# Side-chain replacements in a minibinder against CymR

The target is CymR, a helix-turn-helix transcriptional regulator from an unclassified member of the Verrucomicrobiota. The site combines a stretch around its Leu19 side chain with two other segments, all given in the sequence below.

Target sequence: MKISTKGHYGLLSLIDVALNQADGPVTLNDIALRQSLSVKYLWQVLNPLKASGFLKTTRGAKGGYVLARQPENITMLDVLTTLEGPISILKCVTQEESCPRVRSCVGRTVWANVNQTIEKVLADTTLAKLLYQQTPTGSGKTTGACQ

Starting binder, 81 residues: DELREAERVFRRAARESREEALRRGLPTREASRNAMASFYRHMGQVAPALSPEDRRRAYRIGAEIVREEREEYRRERRAAQ

Modelled complex:
Amino acid sequence: MKISTKGHYGLLSLIDVALNQADGPVTLNDIALRQSLSVKYLWQVLNPLKASGFLKTTRGAKGGYVLARQPENITMLDVLTTLEGPISILKCVTQEESCPRVRSCVGRTVWANVNQTIEKVLADTTLAKLLYQQTPTGSGKTTGACQ
Amino acid sequence: DELREAERVFRRAARESREEALRRGLPTREASRNAMASFYRHMGQVAPALSPEDRRRAYRIGAEIVREEREEYRRERRAAQ
């Protein structure tokens, strides 16, 4: 399984909005500037998050994004599923189901358990938990794309 | 009263964040961001003792406290000029 840059920046965008929304709705341009992303790319990240109810927008000259749910009700599993689709490490990565032992394969059982563990970790990880780790001086900490 | 204790924690934290921002001469937007970060950190400390309903109330209370302190910060920044 691979979490794409879309999933990563989706997470960073939610954190950005949470930290900055006290000063009013957070604009697309401000997020793009802080994350060193093009506005066009950021649209591809934020639109699914809005459509799925993690973010909402306000209109007008002072429009922008705010969280649509409390941070405790936003899980990383839901965010990643929205941006990347269902978590699947086993079947898409390693094998065509050409093996005649697919129903009795012990190895497949291991990978299914790993996949379930990943989903559980992500489901137990809320935006609130991630926000608990943010520093009070968090402005200007990092720039540039991660890769 | 766990919720009342949480409110006292949030008010103290917000005041401390404002005082630190004044000491550093931070722009208002950065001071506000730091106040929100402080609120979330303290929310994490008090949340285990709160019911789900009280956690929702605590988020609303904390957001209001941060807004009040932001307005106070703006006034103090202008007066210092």
């Amino acid at each position: 399984m691979k979490i794409s840059t879309k999933g990563h920046y989706g997470l960073l965008s939610l954190i950005d909005v949470a930290l900055n929304q006290a000063d009013g709705p957070v604009t697309l341009n401000d997020i793009a500037l802080r994350q060193s992303l093009s506005v066009k790319y950021l649209w591809q990240v934020l639109n699914p998050l809005k459509a799925s109810g993690f973010l909402k927008t306000t209109r007008g000259a002072k429009g922008g994004y705010v969280l649509a749910r409390q941070p405790e009700n936003i899980t990383m599993l839901d965010v990643l599923t929205t941006l990347e689709g269902p978590i699947s490490i086993l079947k898409c990565v390693t094998q065509e189901e050409s093996c005649p032992r697919v129903r009795s394969c012990v190895g497949r059982t291991v990978w299914a358990n790993v996949n379930q563990t990943i989903e559980k970790v992500l489901a137990d990880t809320t935006l609130a938990k991630l926000l608990y780790q943010q520093t009070p001086t968090g402005s200007g900490k990092t720039t540039g794309a991660c890769q | 009263d766990e919720l009342r204790e949480a409110e006292r924690v949030f008010r103290r934290a917000a005041r401390e964040s404002r005082e630190e921002a004044l000491r550093r001469g931070l722009p208002t937007r950065e001071a506000s961001r730091n106040a929100m970060a402080s609120f979330y950190r303290h929310m994490g400390q008090v949340a285990p003792a709160l019911s789900p309903e009280d956690r929702r109330r605590a988020y609303r209370i904390g957001a209001e406290i941060v807004r009040e302190e932001r307005e106070e910060y703006r006034r103090e920044r202008r007066a210092a000029q």

The binder's second and third helices face the target's Ala18 to Asp23, Gln70 to Glu72, and Ala128 to Gly140. All structures and outcomes here come from a computational model and remain untested by experiment. Each variant is built from the running best and compared with it, and replaced residues always belong to the binder.

## Tryptophan in place of Tyr40, phenylalanine in place of Tyr59

Tyr40 packs against the target's Ala18, Leu19 and Leu131 and hydrogen-bonds to the Ala18 backbone. Tyr59 lies against the target's Gln70, Pro71 and Glu72. Predicted binding is weaker, and the starting design remains the running best. The model cannot place this variant reliably. Both replacements remove a hydroxyl, but their effects cannot be separated.

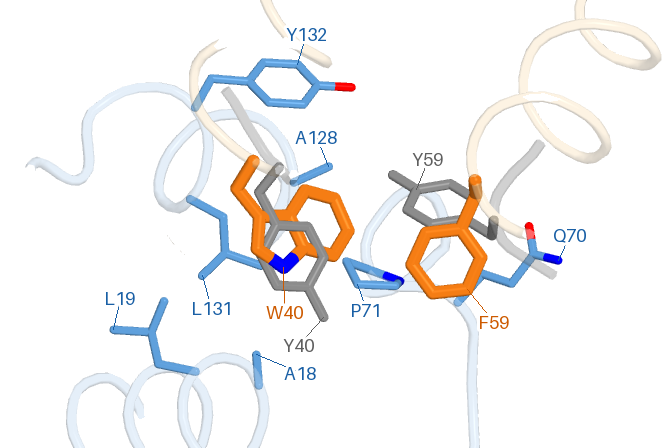
Trp40 and Phe59 near the target's Leu19 and Pro71, with old side chains gray, new ones orange and target residues blue. The close-ups each come from a single predicted structure, whose polar contacts are dashed; a bond that most other predictions lack is treated as absent in the text.

## Histidine in place of Ser32, serine in place of Arg56

Ser32 grazes the target's Leu19 and Asp23, while Arg56 packs against its Gln70 and bonds to it through the binder's backbone. The calculation disfavors the pair. His32 gains packing with the target's Ala22 and Asp23, but Ser56 hardly reaches Gln70, a loss that may outweigh the gain.

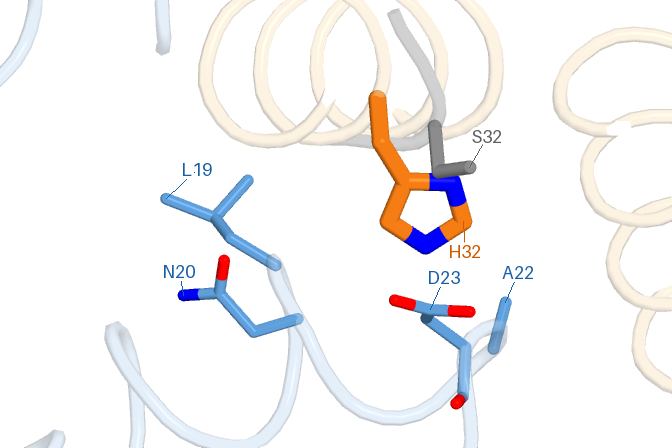
His32 beside the target's Leu19, Ala22 and Asp23.

## Leucine in place of Tyr40

Here Tyr40, with its packing and its bond to the target's Ala18, changes alone. Predicted binding is much weaker, and no dependable pose emerges. Leucine is hydrophobic but shorter and unable to donate a side-chain hydrogen bond, suggesting that this spot needs tyrosine's combination of ring and hydroxyl.

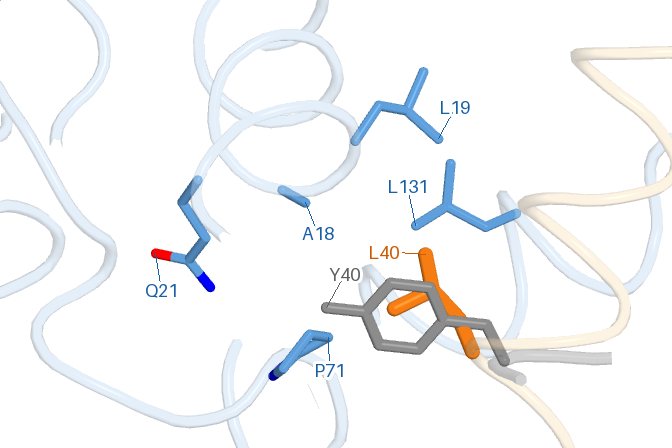
Leu40 with the target's Ala18, Leu19 and Leu131.

## Tryptophan in place of Tyr59

Tyr59 rests on the target's Gln70 to Glu72 loop. The calculation strongly favors this variant, which becomes the running best. Trp59 still covers the target's Gln70 and Pro71, now reaches Ala128 and Tyr132, and hydrogen-bonds to Glu72. Its larger ring probably helps by spanning loop and helix while offering a hydrogen-bond donor. Elsewhere, the binder's Arg55 gains a salt bridge to Glu72, and its Glu30 and Asn34 gain hydrogen bonds to the target's Thr137.

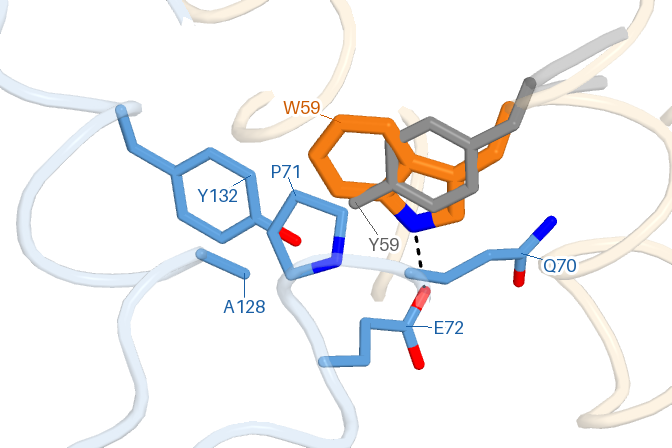
Trp59 among the target's Gln70, Pro71, Glu72, Ala128 and Tyr132.

## Isoleucine in place of Ala37, phenylalanine in place of Arg67

Ala37 only brushes the target's Leu19 and Gln134 to Pro136, and Arg67 has no lasting contact. Predicted binding is essentially unchanged, so neither replacement is kept. Ile37 packs against all four residues, while Phe67 finds no partner. The binder's Met36 loses its packing on Leu19 and Glu30 its bond to Thr137, possibly offsetting the gain.

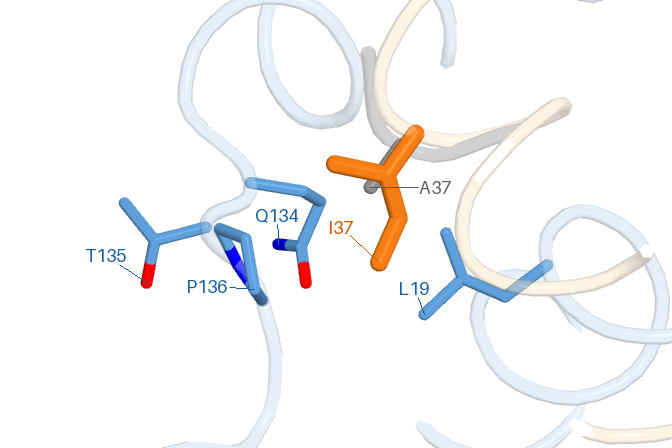
Ile37 with the target's Leu19, Gln134, Thr135 and Pro136.

## Methionine in place of Arg33, valine in place of Met43

Arg33 lies against the target's Leu19 and Thr137, and Met43 against its Tyr132. This variant is heavily disfavored by the calculation. Val43 still meets Tyr132, but Met33 makes only glancing contacts, and the binder's Arg55 loses its salt bridge. Lost packing at position 33 may matter, though either replacement could be responsible.

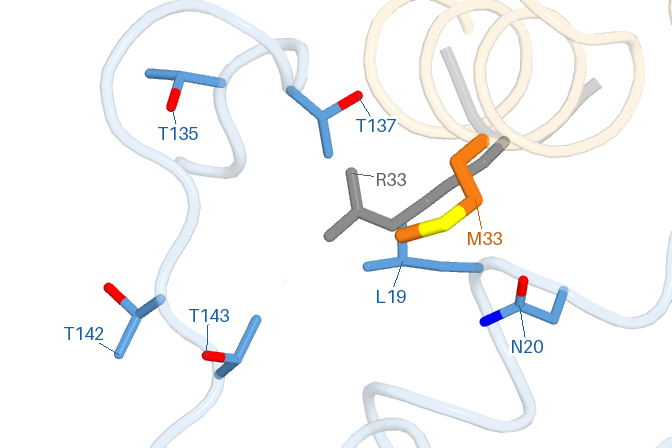
Met33 near the target's Leu19, Asn20 and Thr137.

## Valine in place of Ala47, tryptophan in place of Arg56

Ala47 skims the target's Tyr132, and Arg56 holds its Gln70 by packing and a backbone hydrogen bond. The pair weakens predicted binding. Val47 adds little contact, and Trp56 keeps the packing without the bond. The neighboring Arg55 salt bridge also disappears, so disturbed polar contacts are a plausible cause.

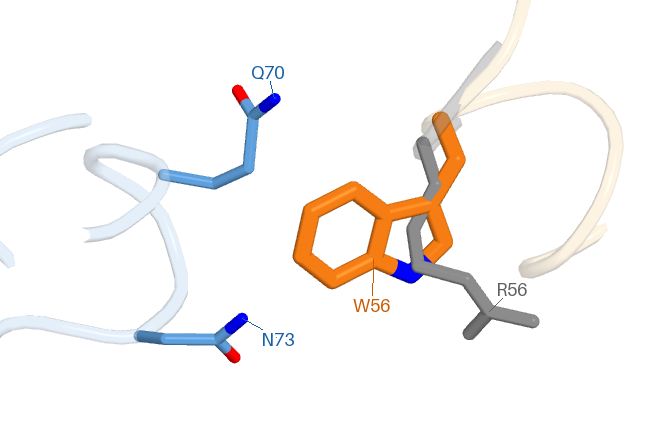
Trp56 beside the target's Gln70 and Asn73.

## Glutamine in place of Asn34, serine in place of Gly44

Asn34 packs on the target's Pro136 and hydrogen-bonds to Thr137, including its backbone. Gly44 lightly touches the target's Tyr132. Predicted binding falls sharply. Ser44 now packs against Tyr132, while Gln34 retains only the Pro136 contact. The longer amide may be misplaced for Thr137, although serine could share the blame.

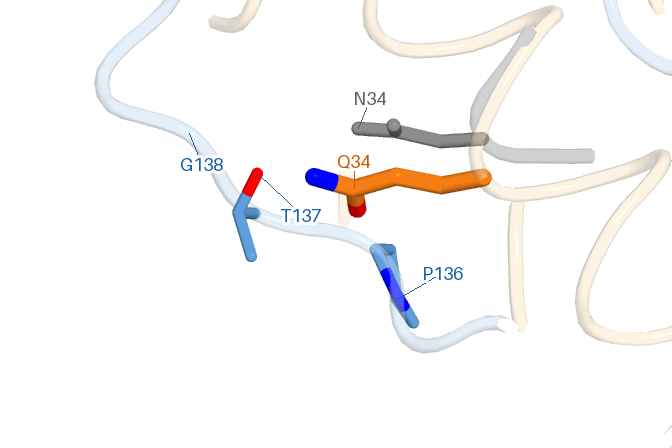
Gln34 next to the target's Pro136, Thr137 and Gly138.

## Phenylalanine in place of Arg67

Arg67 has no steady partner on the target. The calculation is indifferent to this replacement, which is not kept. Phe67 just grazes the target's Ala22, probably burying too little surface to matter.

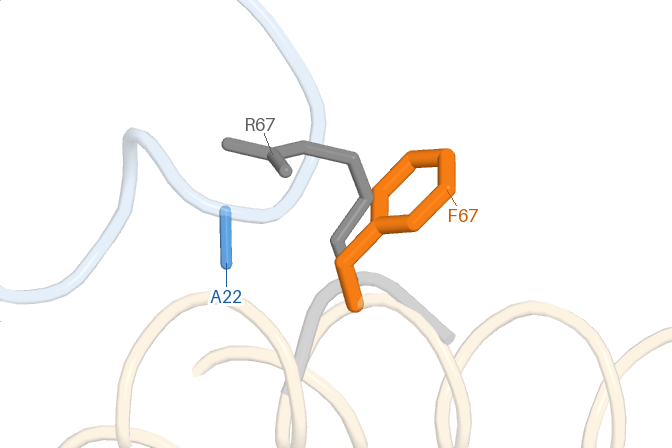
Phe67 near the target's Ala22.

## Leucine in place of Asn34 and of Met43

Asn34 engages the target's Pro136 and Thr137, and Met43 its Tyr132. Predicted binding comes out weaker. Both leucines preserve packing, but Leu34 cannot make asparagine's hydrogen bonds, and the binder's Glu30, Arg41 and Arg56 lose bonds too. Those losses offer a likely explanation without singling out either replacement.

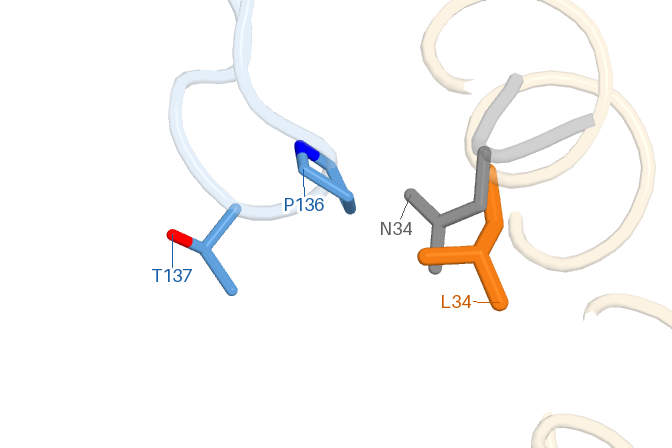
Leu34 with the target's Pro136 and Thr137.

## Isoleucine in place of Val66, lysine in place of Arg74

Val66 brushes the target's Ala22, and Arg74 forms a salt bridge with its Asp23. Predicted binding holds about level, and the running best stays. Ile66 remains marginal and Lys74 loses the bridge, which therefore seems to contribute little.

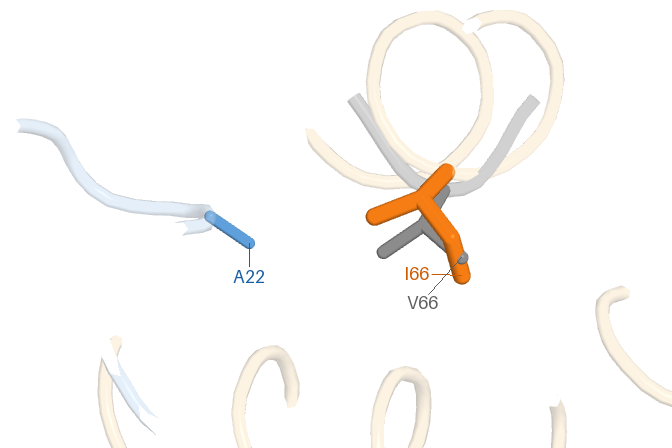
Ile66 near the target's Ala22.

## Aspartate in place of Glu30

Glu30 hydrogen-bonds to the target's Thr137. The calculation shows no real preference, and glutamate stays. The shorter Asp30 merely grazes the target's Gly140, and the binder's Asn34 loses one Thr137 bond while keeping the one to the backbone. The lost bonds appear dispensable, or are offset by a new one between the binder's Ser32 and the target's Asp23.

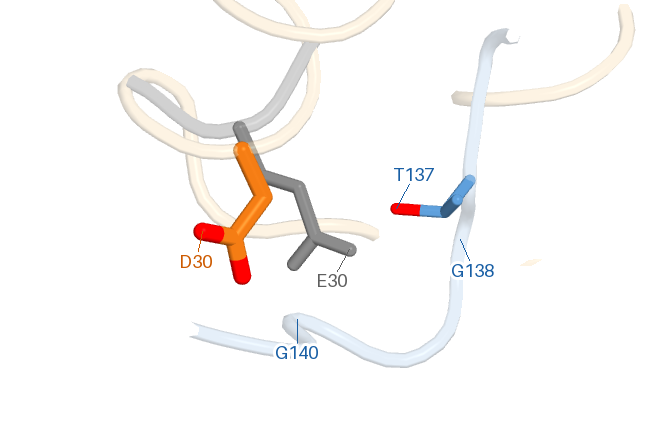
Asp30 near the target's Thr137, Gly138 and Gly140.

## Lysine in place of Asn34

Asn34, packed on the target's Pro136 and bonded to Thr137, now changes alone. The variant is disfavored by the calculation. Lys34 bonds to the Pro136 backbone instead, and the binder's Glu30 and Arg41 lose hydrogen bonds. Glutamine, leucine and lysine all forfeit the bond to the Thr137 backbone, suggesting that a short amide suits this loop.

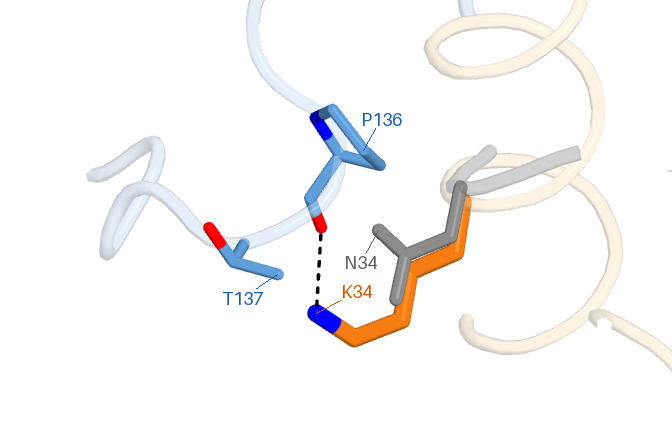
Lys34 beside the target's Pro136 and Thr137.

## Methionine in place of Arg29, arginine in place of Tyr40

Arg29 forms a salt bridge with the target's Asp23 but sits near its like-charged Arg34. Tyr40 occupies the target's Ala18, Leu19 and Leu131 patch. Predicted binding is far weaker, with no trustworthy pose. A charge in that nonpolar patch is probably costly, though losing the bridge may contribute.

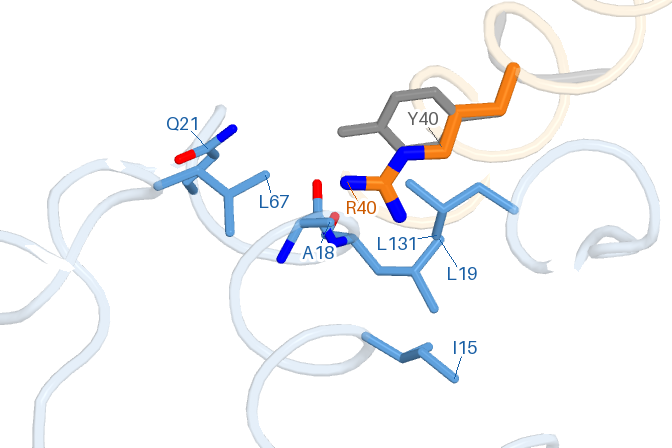
Arg40, with the variant laid onto the earlier design's pose, near the target's Ala18, Leu19 and Leu131.

## Isoleucine in place of Ala35

Ala35 makes no lasting contact with the target. The calculation disfavors the replacement. Ile35 makes none either, so the contacts do not explain the result.

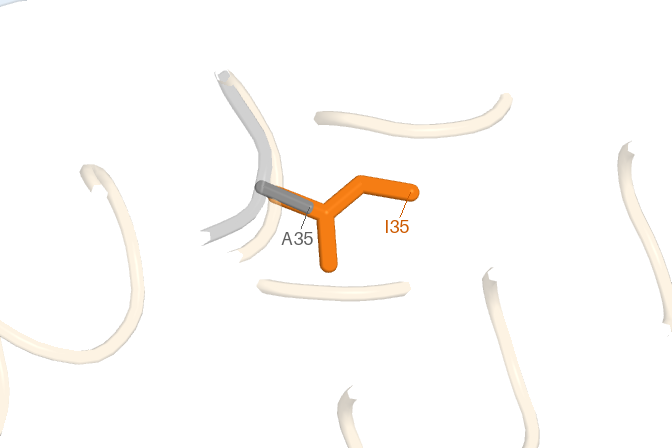
Ile35, with no target residue close enough to be drawn.

## Isoleucine in place of Val9 and of Ala37

Val9, in the first helix, has no steady target contact, and Ala37 barely meets the target's Leu19 and Gln134 to Pro136. Predicted binding is stronger, and both replacements enter the running best. Ile37 packs against those four residues, Ile9 stays out of contact, and the binder's Ser32 gains a bond to the target's Asp23. Filling the gap at 37 plausibly helps, but Ile37 brought no gain alongside Phe67, so the credit belongs to the pair.

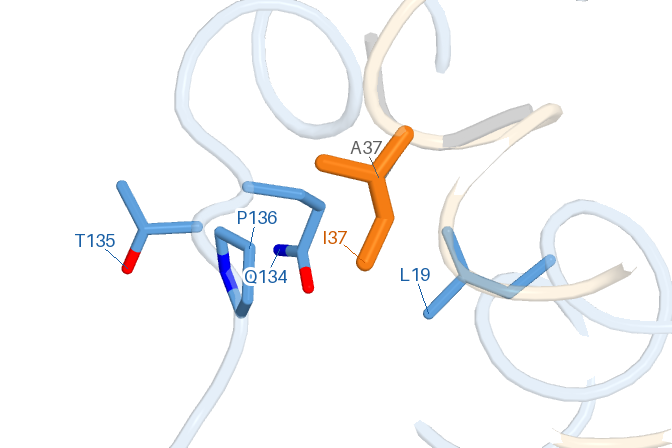
Ile37 against the target's Leu19 and Gln134 to Pro136.

## Alanine in place of Ser32, serine in place of His42

Ser32 hydrogen-bonds to the target's Asp23, while His42 has no steady partner. Predicted binding hardly moves, and neither replacement is kept. Ala32 loses the bond and Ser42 stays out of contact. New contacts from the binder's Arg29 and Arg70 around the target's Ala22 and Asp23 may compensate.

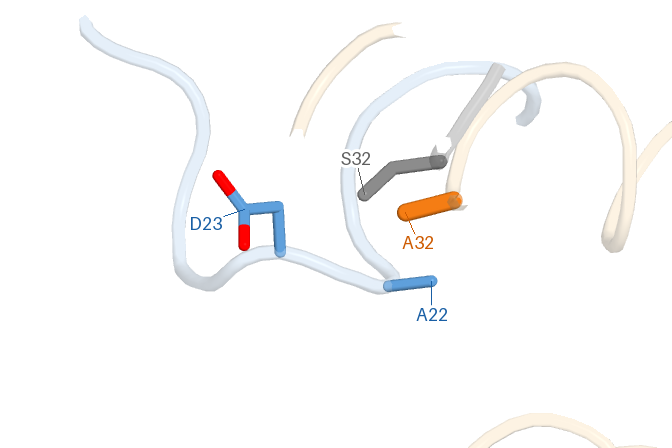
Ala32 beside the target's Ala22 and Asp23.

## What this target wants from a binder

The best design carries Ile9, Ile37 and Trp59, and its predicted binding is much stronger than the starting design's, with a confidently modelled interface.

Final binder: DELREAERIFRRAARESREEALRRGLPTREASRNAMISFYRHMGQVAPALSPEDRRRAWRIGAEIVREEREEYRRERRAAQ

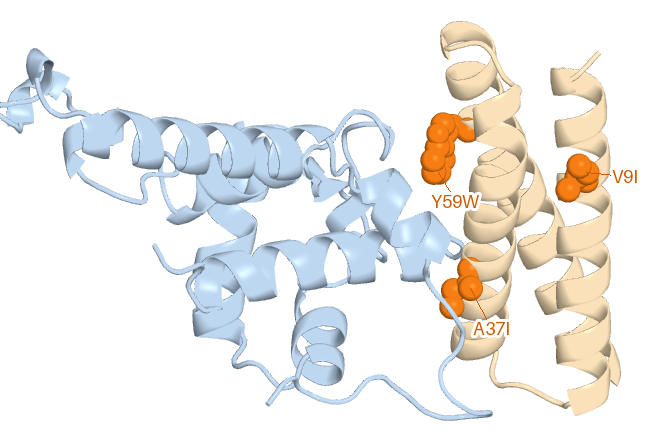
The final complex, with the target pale blue, the binder pale orange and the side chains that differ from the start as orange spheres.

The predictions favor two aromatic anchors on the binder. Tyr40 covers the target's Ala18, Leu19 and Leu131 and bonds to the backbone there. Trp59 spans the target's Pro71 loop and Tyr132 helix and bonds to Glu72. Nonpolar packing from the binder's Met36, Ile37 and Met43 supports them, with Ile37 favored in the company of Ile9.

The calculation also prefers the short amide of the binder's Asn34, although it is not among the final model's steady contacts. Arg33 and Arg56 are worth retaining, on the less direct evidence of paired replacements. Binder positions 30, 66, 67 and 74 tolerate the changes tried.

The predictions argue against replacing Tyr40, putting longer or nonpolar side chains at 34, or adding isoleucine's bulk at 35.